Scientist: The target is a deazaflavin-dependent oxidoreductase of the nitroreductase family, from Actinomycetota.

Target sequence: MEGNEITATAAARFNAPVIAKFRANGGLVGGTFAGIPLLLLHSTGARTGRDHLTPLAYLEHEGRYLVFASKAGADIHPDWYFNLKANPAARIEITTDVVDVRAHELIGVERDIRFAQMTGLFPYFAAHQAKTERVFPVLALATG

Starting minibinder: MSDEEYSEAMKKMLEKAKEFSKELDEELKKNKGEDPDDIFDRLLKKLFKENPEIFFIFIYYFYS

Folding the sequences together gives this model.
Amino acid sequence: MEGNEITATAAARFNAPVIAKFRANGGLVGGTFAGIPLLLLHSTGARTGRDHLTPLAYLEHEGRYLVFASKAGADIHPDWYFNLKANPAARIEITTDVVDVRAHELIGVERDIRFAQMTGLFPYFAAHQAKTERVFPVLALATG
Amino acid sequence: MSDEEYSEAMKKMLEKAKEFSKELDEELKKNKGEDPDDIFDRLLKKLFKENPEIFFIFIYYFYS
């Protein structure tokens, strides 16, 4: 109960003000997070069925919101990836909007192109990819 | 990031979270006329400026 519980507690302590600022400032957290596009993902826990609220960095491309399951190069996918694979119907908060979306995993050449676009904006994604054999999934969140 | 580097950064994050929480409580008591959100922002900026690896954990580990 020690490492994971402590890590989750620390993350929760910092997430609440980030979420509050996001909501108060039209989807812009500001401060230390200035210039980082964030959305709030509302997902359903794959095992538990419980609601989860997760800030995620994203890239907008042709009306879709792309999220990148990098988890800083860890050898396992983040929990939110498994939640969206189990239940692709989700909701996001973005800017001032609350939008129902469906998650679709990008594959092949399209996945590679979008990931390369993300690494062009945030080079640490490439460094993280180099530390693991896991290919980071890219999910598109879109209406309809 | 190797398992050792990652484990060390998370251990540091725990230590800094405890320090942050204590400092936040102290500043809230000391500065009752100041907006609590401004106090939080000031302390969070300080934390990430002094410990940039913790900021990267939030962006690249938790928010990705």
């Amino acid at each position: 109960m020690e490492g994971n519980e402590i890590t989750a507690t620390a993350a929760a302590r910092f997430n609440a003000p980030v979420i509050a600022k996001f909501r108060a400032n039209g989807g812009l957290v500001g401060g230390t997070f200035a210039g980082i596009p964030l959305l709030l993902l509302h997902s359903t826990g794959a095992r538990t069925g419980r609601d989860h609220l997760t800030p995620l960095a994203y890239l907008e491309h042709e009306g879709r919101y792309l999220v990148f399951a990098s988890k800083a190069g860890a050898d396992i996918h983040p929990d939110w990836y498994f939640n969206l694979k189990a239940n692709p119907a989700a909701r996001i908060e973005i800017t001032t909007d609350v939008v129902d979306v469906r998650a679709h995993e990008l594959i092949g050449v399209e996945r590679d192109i979008r990931f390369a676009q993300m690494t062009g904006l945030f080079p640490y994604f490439a460094a993280h990819q180099a530390k693991t054999e896991r290919v980071f999934p890219v999910l598109a969140l879109a209406t309809g | 990031m190797s398992d050792e580097e990652y484990s060390e950064a998370m251990k540091k994050m725990l230590e800094k979270a405890k320090e942050f929480s204590k400092e936040l409580d102290e500043e809230l008591k000391k500065n009752k006329g100041e907006d609590p959100d401004d106090i939080f922002d000031r302390l969070l900026k300080k934390l990430f400026k002094e410990n940039p690896e913790i900021f990267f954990i939030f962006i690249y580990y938790f928010y990705s």

Colleague: All structures and effects of edits here come from computational predictions, not measurements.

Scientist: What does F40P do in the binder's second helix?

Colleague: The starting design has no reliable placement on the target, so Phe40 has no contacts to describe. The candidate is a poorer predicted binder, and the start remains our template, the best design so far. Its placement is uncertain too, though proline may well disrupt the helix.

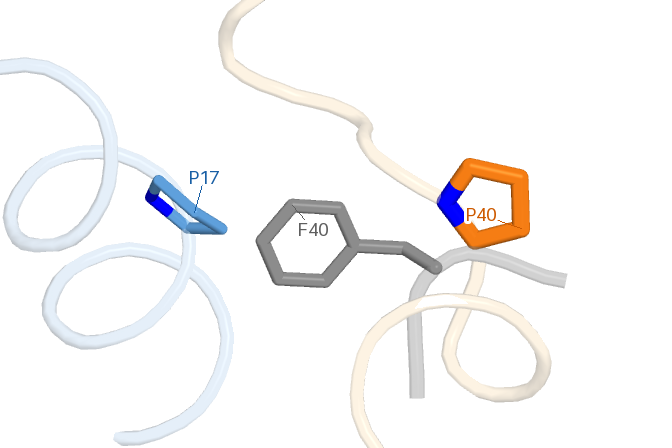
F40P near target Pro17, with the old side chain gray, the new one orange and target residues blue. The close-ups each come from a single predicted structure, whose polar contacts are dashed; the description keeps to bonds found in a majority of the models.

Scientist: And F56W, in the third helix, where Phe56 likewise has no dependable contacts?

Colleague: That gives a far better predicted binder, which becomes the template. The binder now takes a definite position, with Trp56 against target Ile36, Pro123 and Tyr124. The larger indole ring probably covers this nonpolar patch more fully than phenylalanine can.

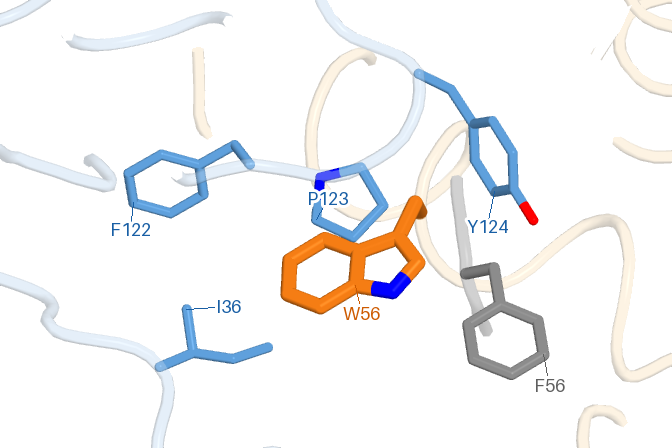
F56W with target Ile36, Phe122, Pro123 and Tyr124, the old binder laid onto the new pose.

Scientist: What about A17I/I59T?

Colleague: Binder Ala17, in the first helix, rests on target Phe14, and Ile59, in the third, on target Phe33 and Ile36. The pair makes a poorer predicted binder. Ile17 adds target Ile6, but Thr59 only grazes its partners. A smaller, polar side chain may suit that greasy surface less well, although neither edit is isolated.

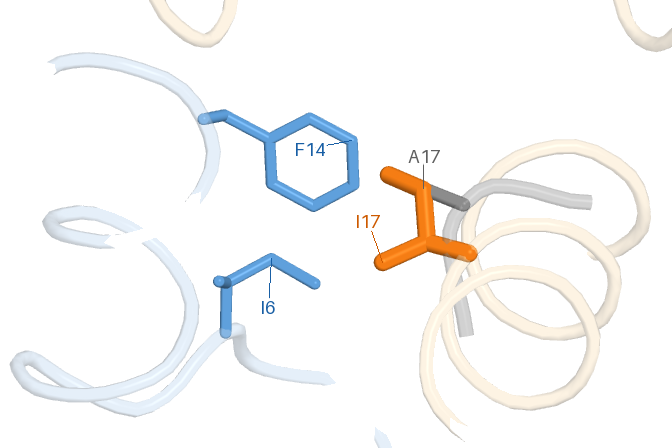
A17I beside target Ile6 and Phe14.

Scientist: Binder Lys45, in the second helix, just brushes target Thr32. Does K45R matter?

Colleague: Predicted binding is about the same, so the template stays. Arginine brushes Thr32 as lightly and keeps the positive charge, which may explain why this peripheral position accepts either.

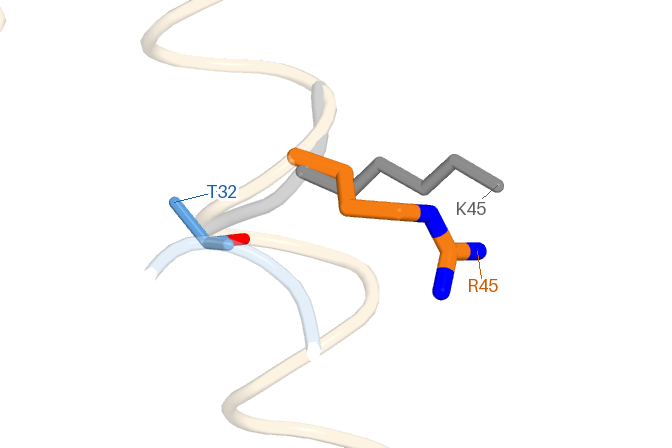
K45R beside target Thr32.

Scientist: How does D3I/D25L fare in the first helix?

Colleague: Binder Asp3 hardly reaches target Ala130, while Asp25 forms a salt bridge with target Arg13. This candidate is a far poorer predicted binder and cannot be placed reliably. Leucine cannot pair with arginine's charge, a plausible cause, but the edit at position 3 may contribute.

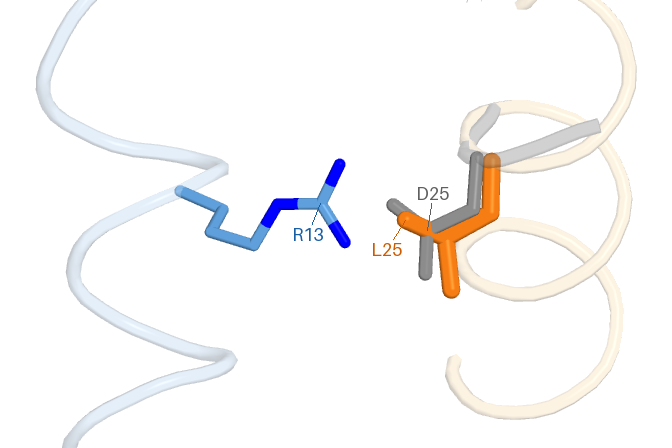
D25L near target Arg13, the candidate laid onto the template's pose.

Scientist: What happens with L14Y/Y60V?

Colleague: Binder Leu14, in the first helix, touches target Asn4 and Ile6. Tyr60, in the third, sits among target Ala72, Phe122, Phe125 and His128 and hydrogen-bonds to the Pro123 backbone. The result is a poorer predicted binder. Tyr14 meets target Thr7 instead, and Val60 keeps only Ala72 and Phe125. Valine probably underfills this aromatic pocket, though the two effects cannot be separated.

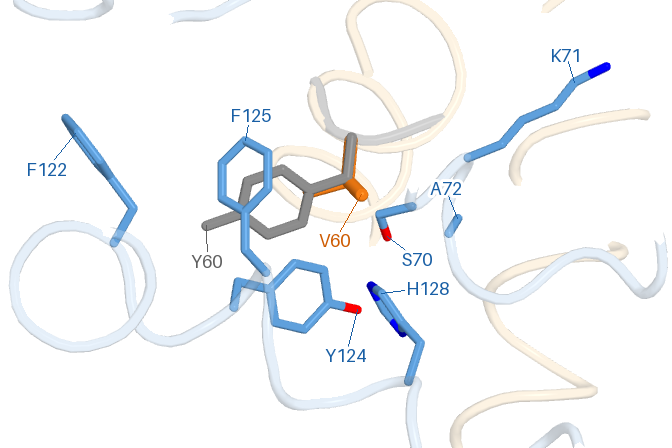
Y60V among target Ala72, Phe122, Phe125 and His128.

Scientist: And W56E/F58L, both in the third helix?

Colleague: Binder Trp56 covers target Ile36, Pro123 and Tyr124, and Phe58 lies against target Phe14 and Phe33. Replacing both yields a far poorer predicted binder with no settled position. A charge on a nonpolar patch, the loss of aromatic packing, or both could be responsible.

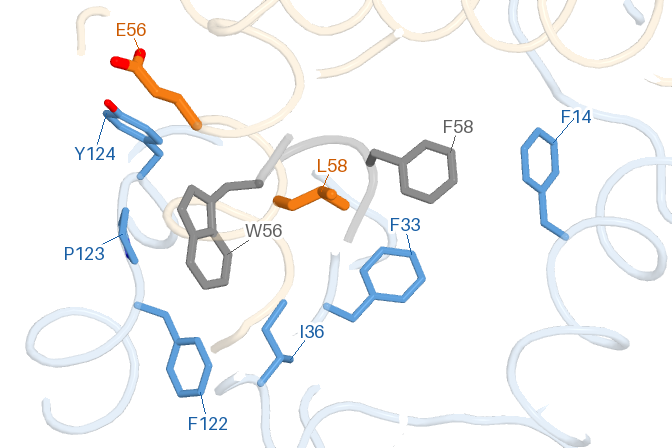
W56E/F58L with target Phe14, Phe33, Ile36, Pro123 and Tyr124, the candidate laid onto the template's pose.

Scientist: Binder Asp41, in the second helix, makes a salt bridge with target Lys21. What does D41L do?

Colleague: On its own it makes a far poorer predicted binder, whose placement becomes uncertain. This template seems to need a polar, probably acidic, group here, and leucine's side chain offers neither charge nor hydrogen bonds.

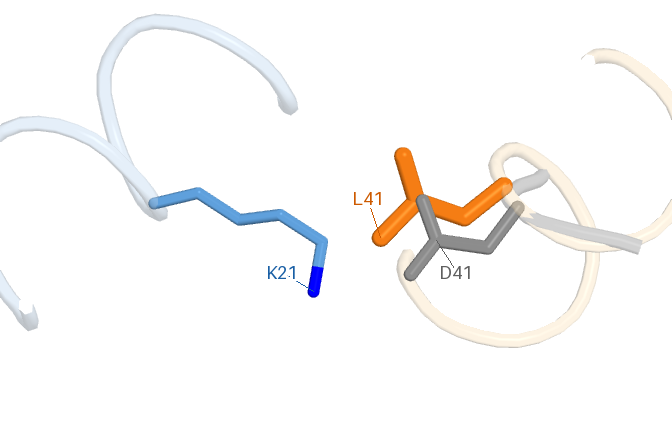
D41L near target Lys21, the candidate laid onto the template's pose.

Scientist: How about F20R/F62A?

Colleague: Binder Phe20, in the first helix, and Phe62, in the third, both touch target Phe14, with Phe62 also meeting target Ile6 and Ala11. The candidate is a far poorer predicted binder and lacks a trustworthy placement. Either edit could spoil the nonpolar cover over that target helix, arginine by adding charge and alanine by leaving a gap.

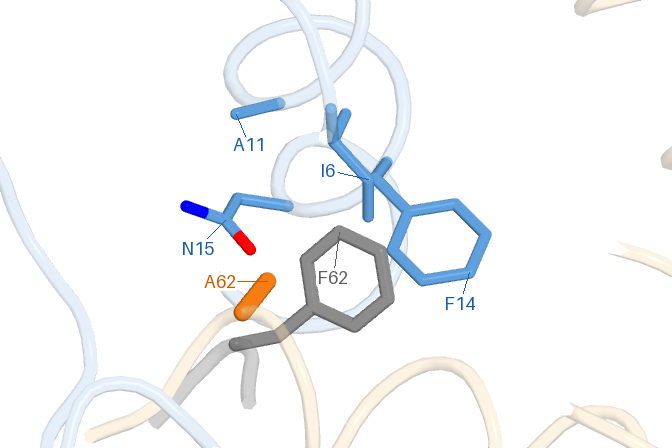
F62A with target Ile6, Ala11, Phe14 and Asn15.

Scientist: What of D3S/Y60R, with binder Asp3 skimming target Ala130 and Tyr60 in its aromatic pocket?

Colleague: A far poorer predicted binder results, with no dependable contacts. I suspect the cost of burying arginine beside target Phe122 and Phe125, but a role for Asp3 cannot be excluded.

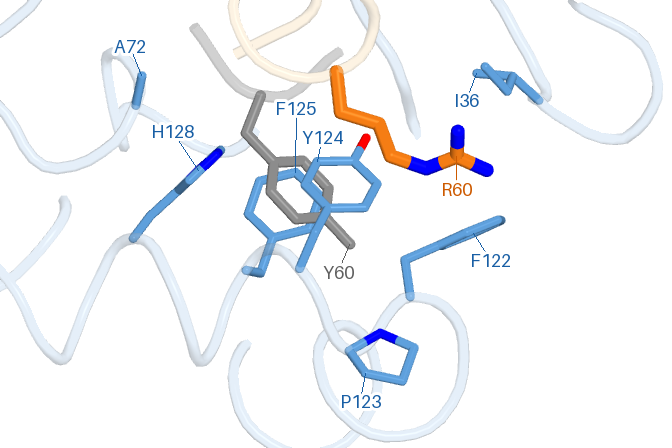
Y60R among target Ala72, Phe122, Pro123, Phe125 and His128.

Scientist: And D25E/F55Y?

Colleague: Binder Asp25 pairs with target Arg13, and Phe55, in the third helix, lies on target Thr32, Phe33 and Ile36. This is a far poorer predicted binder, with no clear placement despite two conservative edits. Glutamate's extra length might upset the salt bridge, or tyrosine's hydroxyl might fit badly, but the contacts cannot decide.

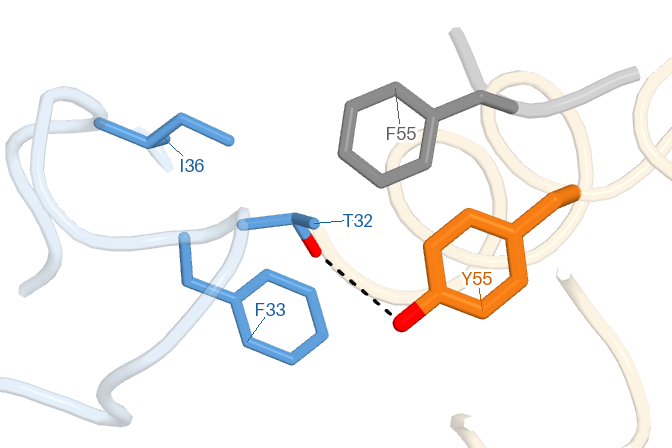
F55Y with target Thr32, Phe33 and Ile36.

Scientist: What does F62I do alone, where the binder's ring meets target Ile6, Ala11 and Phe14?

Colleague: It makes a far poorer predicted binder that no longer docks convincingly. Being hydrophobic is apparently not enough here. The site probably needs the reach and flat face of the ring, which both isoleucine and alanine lack.

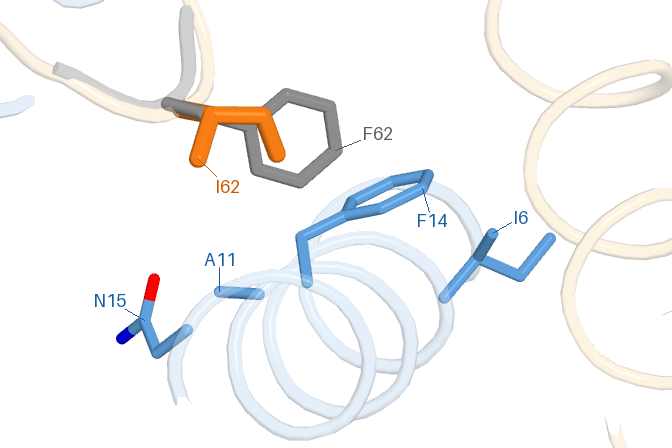
F62I with target Ile6, Ala11, Phe14 and Asn15.

Scientist: How does M10F/D37F turn out?

Colleague: Binder Met10, in the first helix, touches target Ala72, and Asp37, in the second, scarcely reaches target Pro17. The candidate is a far better predicted binder and becomes the template. Phe10 adds target Ala74 and Lys131, while Phe37 spreads across target Pro17, Lys21, Val29 and Phe33. The broader packing seems to outweigh losses elsewhere, including binder Asp41's salt bridge, though neither edit can take sole credit.

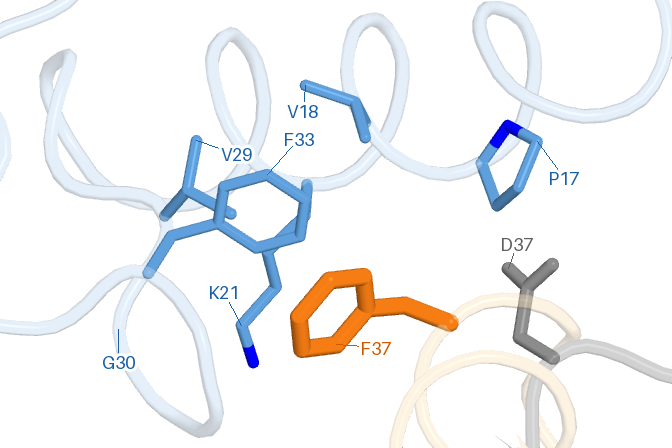
D37F with target Pro17, Val18, Lys21, Val29, Gly30 and Phe33.

Scientist: What about F20L/Y60F? Binder Phe20 touches target Phe14, and Tyr60 has its pocket and its bond to target Pro123.

Colleague: Together they give a better predicted binder, and both are carried forward in the template. Leu20 still touches Phe14. Phe60 gives up the hydrogen bond, keeps its other pocket partners and adds target Met118. The ring therefore seems to matter more than the hydroxyl, although the gain could come from either edit.

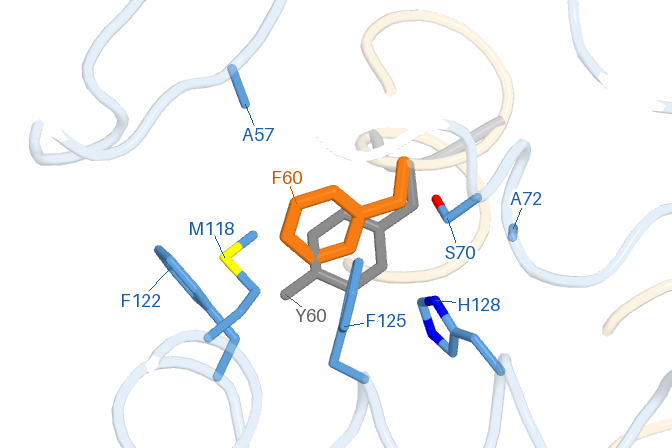
Y60F among target Ala72, Met118, Phe122, Phe125 and His128.

Scientist: Binder Ile59 rests on target Phe33 and Ile36. What follows from I59V?

Colleague: Predicted binding is essentially unchanged, and the template keeps isoleucine. Val59 holds Ile36 but loses Phe33, while binder Tyr63 gains a hydrogen bond to target Asn15. A slightly smaller side chain seems acceptable here, at least when it is nonpolar.

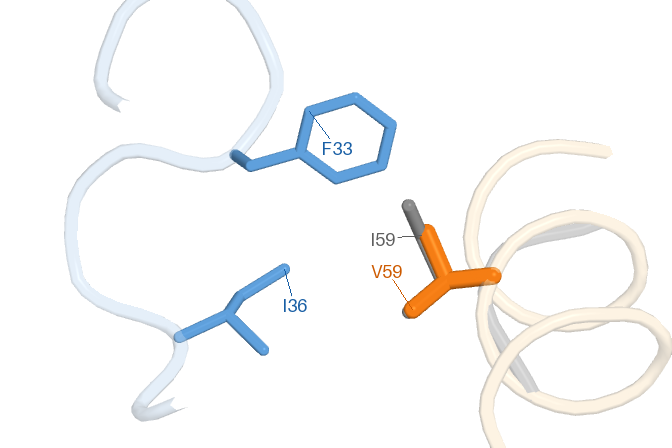
I59V beside target Phe33 and Ile36.

Scientist: And Y63M, at the end of the third helix?

Colleague: Binder Tyr63 contacts target Phe33 and Pro55, and its backbone hydrogen-bonds to that of target Ala57. The candidate is a comparable predicted binder, so the template stands. Met63 retains all this and adds target Val18 and Leu38, but neighboring binder Ser64 loses bonds to the backbones of target Phe68 and Ser70. The gains and losses may cancel.

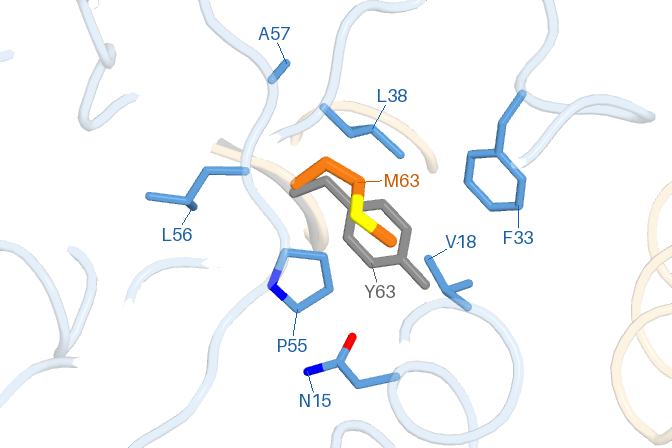
Y63M with target Val18, Phe33, Leu38, Pro55 and Ala57.

Scientist: What does Y6I/K18Y do in the first helix?

Colleague: Binder Tyr6 lies along target Ala127, His128 and Lys131, hydrogen-bonding to His128 and the Ala72 backbone. Binder Lys18 touches target Ile6. There is little difference in predicted binding, and neither edit is kept. The new isoleucine retains only Ala127 and Lys131, and Tyr18 makes just glancing contact with target Ile6. The lost hydrogen bonds may contribute little, or a new contact between binder Ile57 and target His128 may compensate.

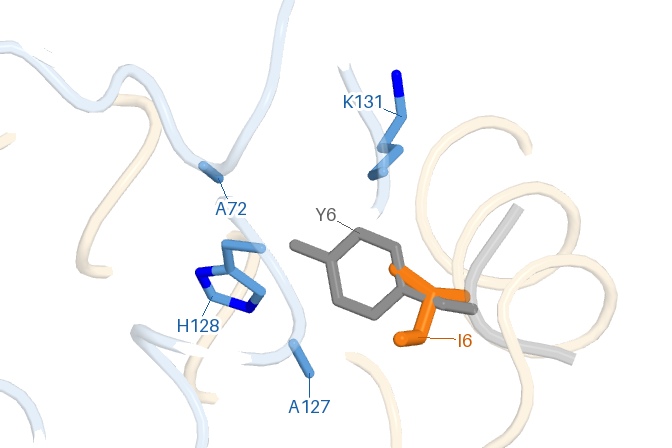
Y6I with target Ala72, Ala127, His128 and Lys131.

Scientist: How about F10R/I59G?

Colleague: Binder Phe10 meets target Ala72, Ala74 and Lys131, and Ile59 covers target Phe33 and Ile36. This pair is a far poorer predicted binder. Arg10 forms a salt bridge with target Glu5 and a hydrogen bond to the Ala72 backbone, while Gly59 makes no lasting contact. The polar links probably cannot repay the lost packing, and glycine may loosen the helix, but each edit's share is unknown.

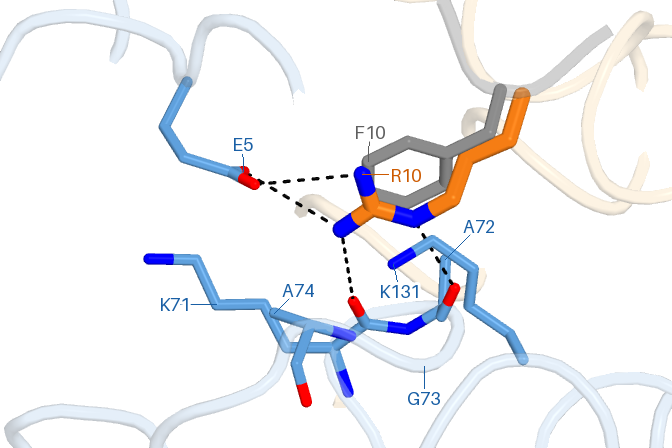
F10R with target Glu5, Ala72, Ala74 and Lys131.

Scientist: Which design ranks highest overall?

Colleague: The template carrying M10F/F20L/D37F/F56W/Y60F, a far better predicted binder than the start, with a confidently modelled interface.

Its sequence: MSDEEYSEAFKKMLEKAKELSKELDEELKKNKGEDPFDIFDRLLKKLFKENPEIFWIFIFYFYS

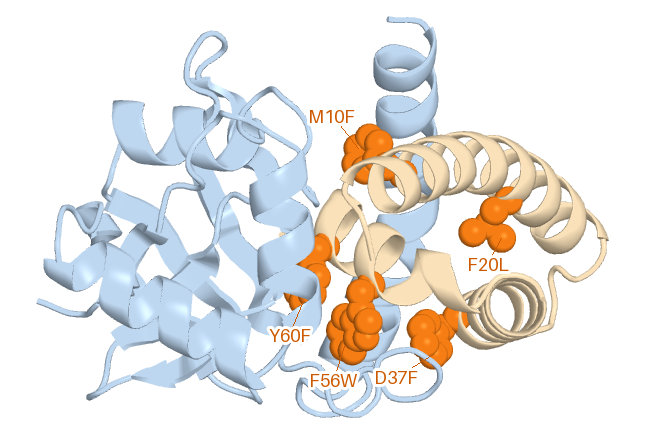
The whole final complex, target pale blue and binder pale orange, with side chains that differ from the start as orange spheres.

Scientist: So what does this target want from a binder?

Colleague: The predictions favor broad nonpolar packing, especially from the third helix. Single edits give the clearest evidence: tryptophan at binder position 56, against target Ile36, Phe122 and Tyr124, and phenylalanine at 62, against target Ala11 and Phe14. Paired edits support phenylalanine at 60, in the pocket by target Met118 and Phe125, at 37, over target Pro17 and Phe33, and at 10, beside target Ala72. Binder position 20 accommodates leucine, 59 isoleucine or valine, and 63 tyrosine or methionine, while 6, 18 and 45 show some latitude.

They also favor keeping binder Asp41, which hydrogen-bonds to target Thr32 in the final design, and, less certainly, Asp25 opposite target Arg13. The things to avoid are making those aspartates nonpolar, shrinking or charging the main aromatic anchors, and probably putting proline or glycine inside the helices.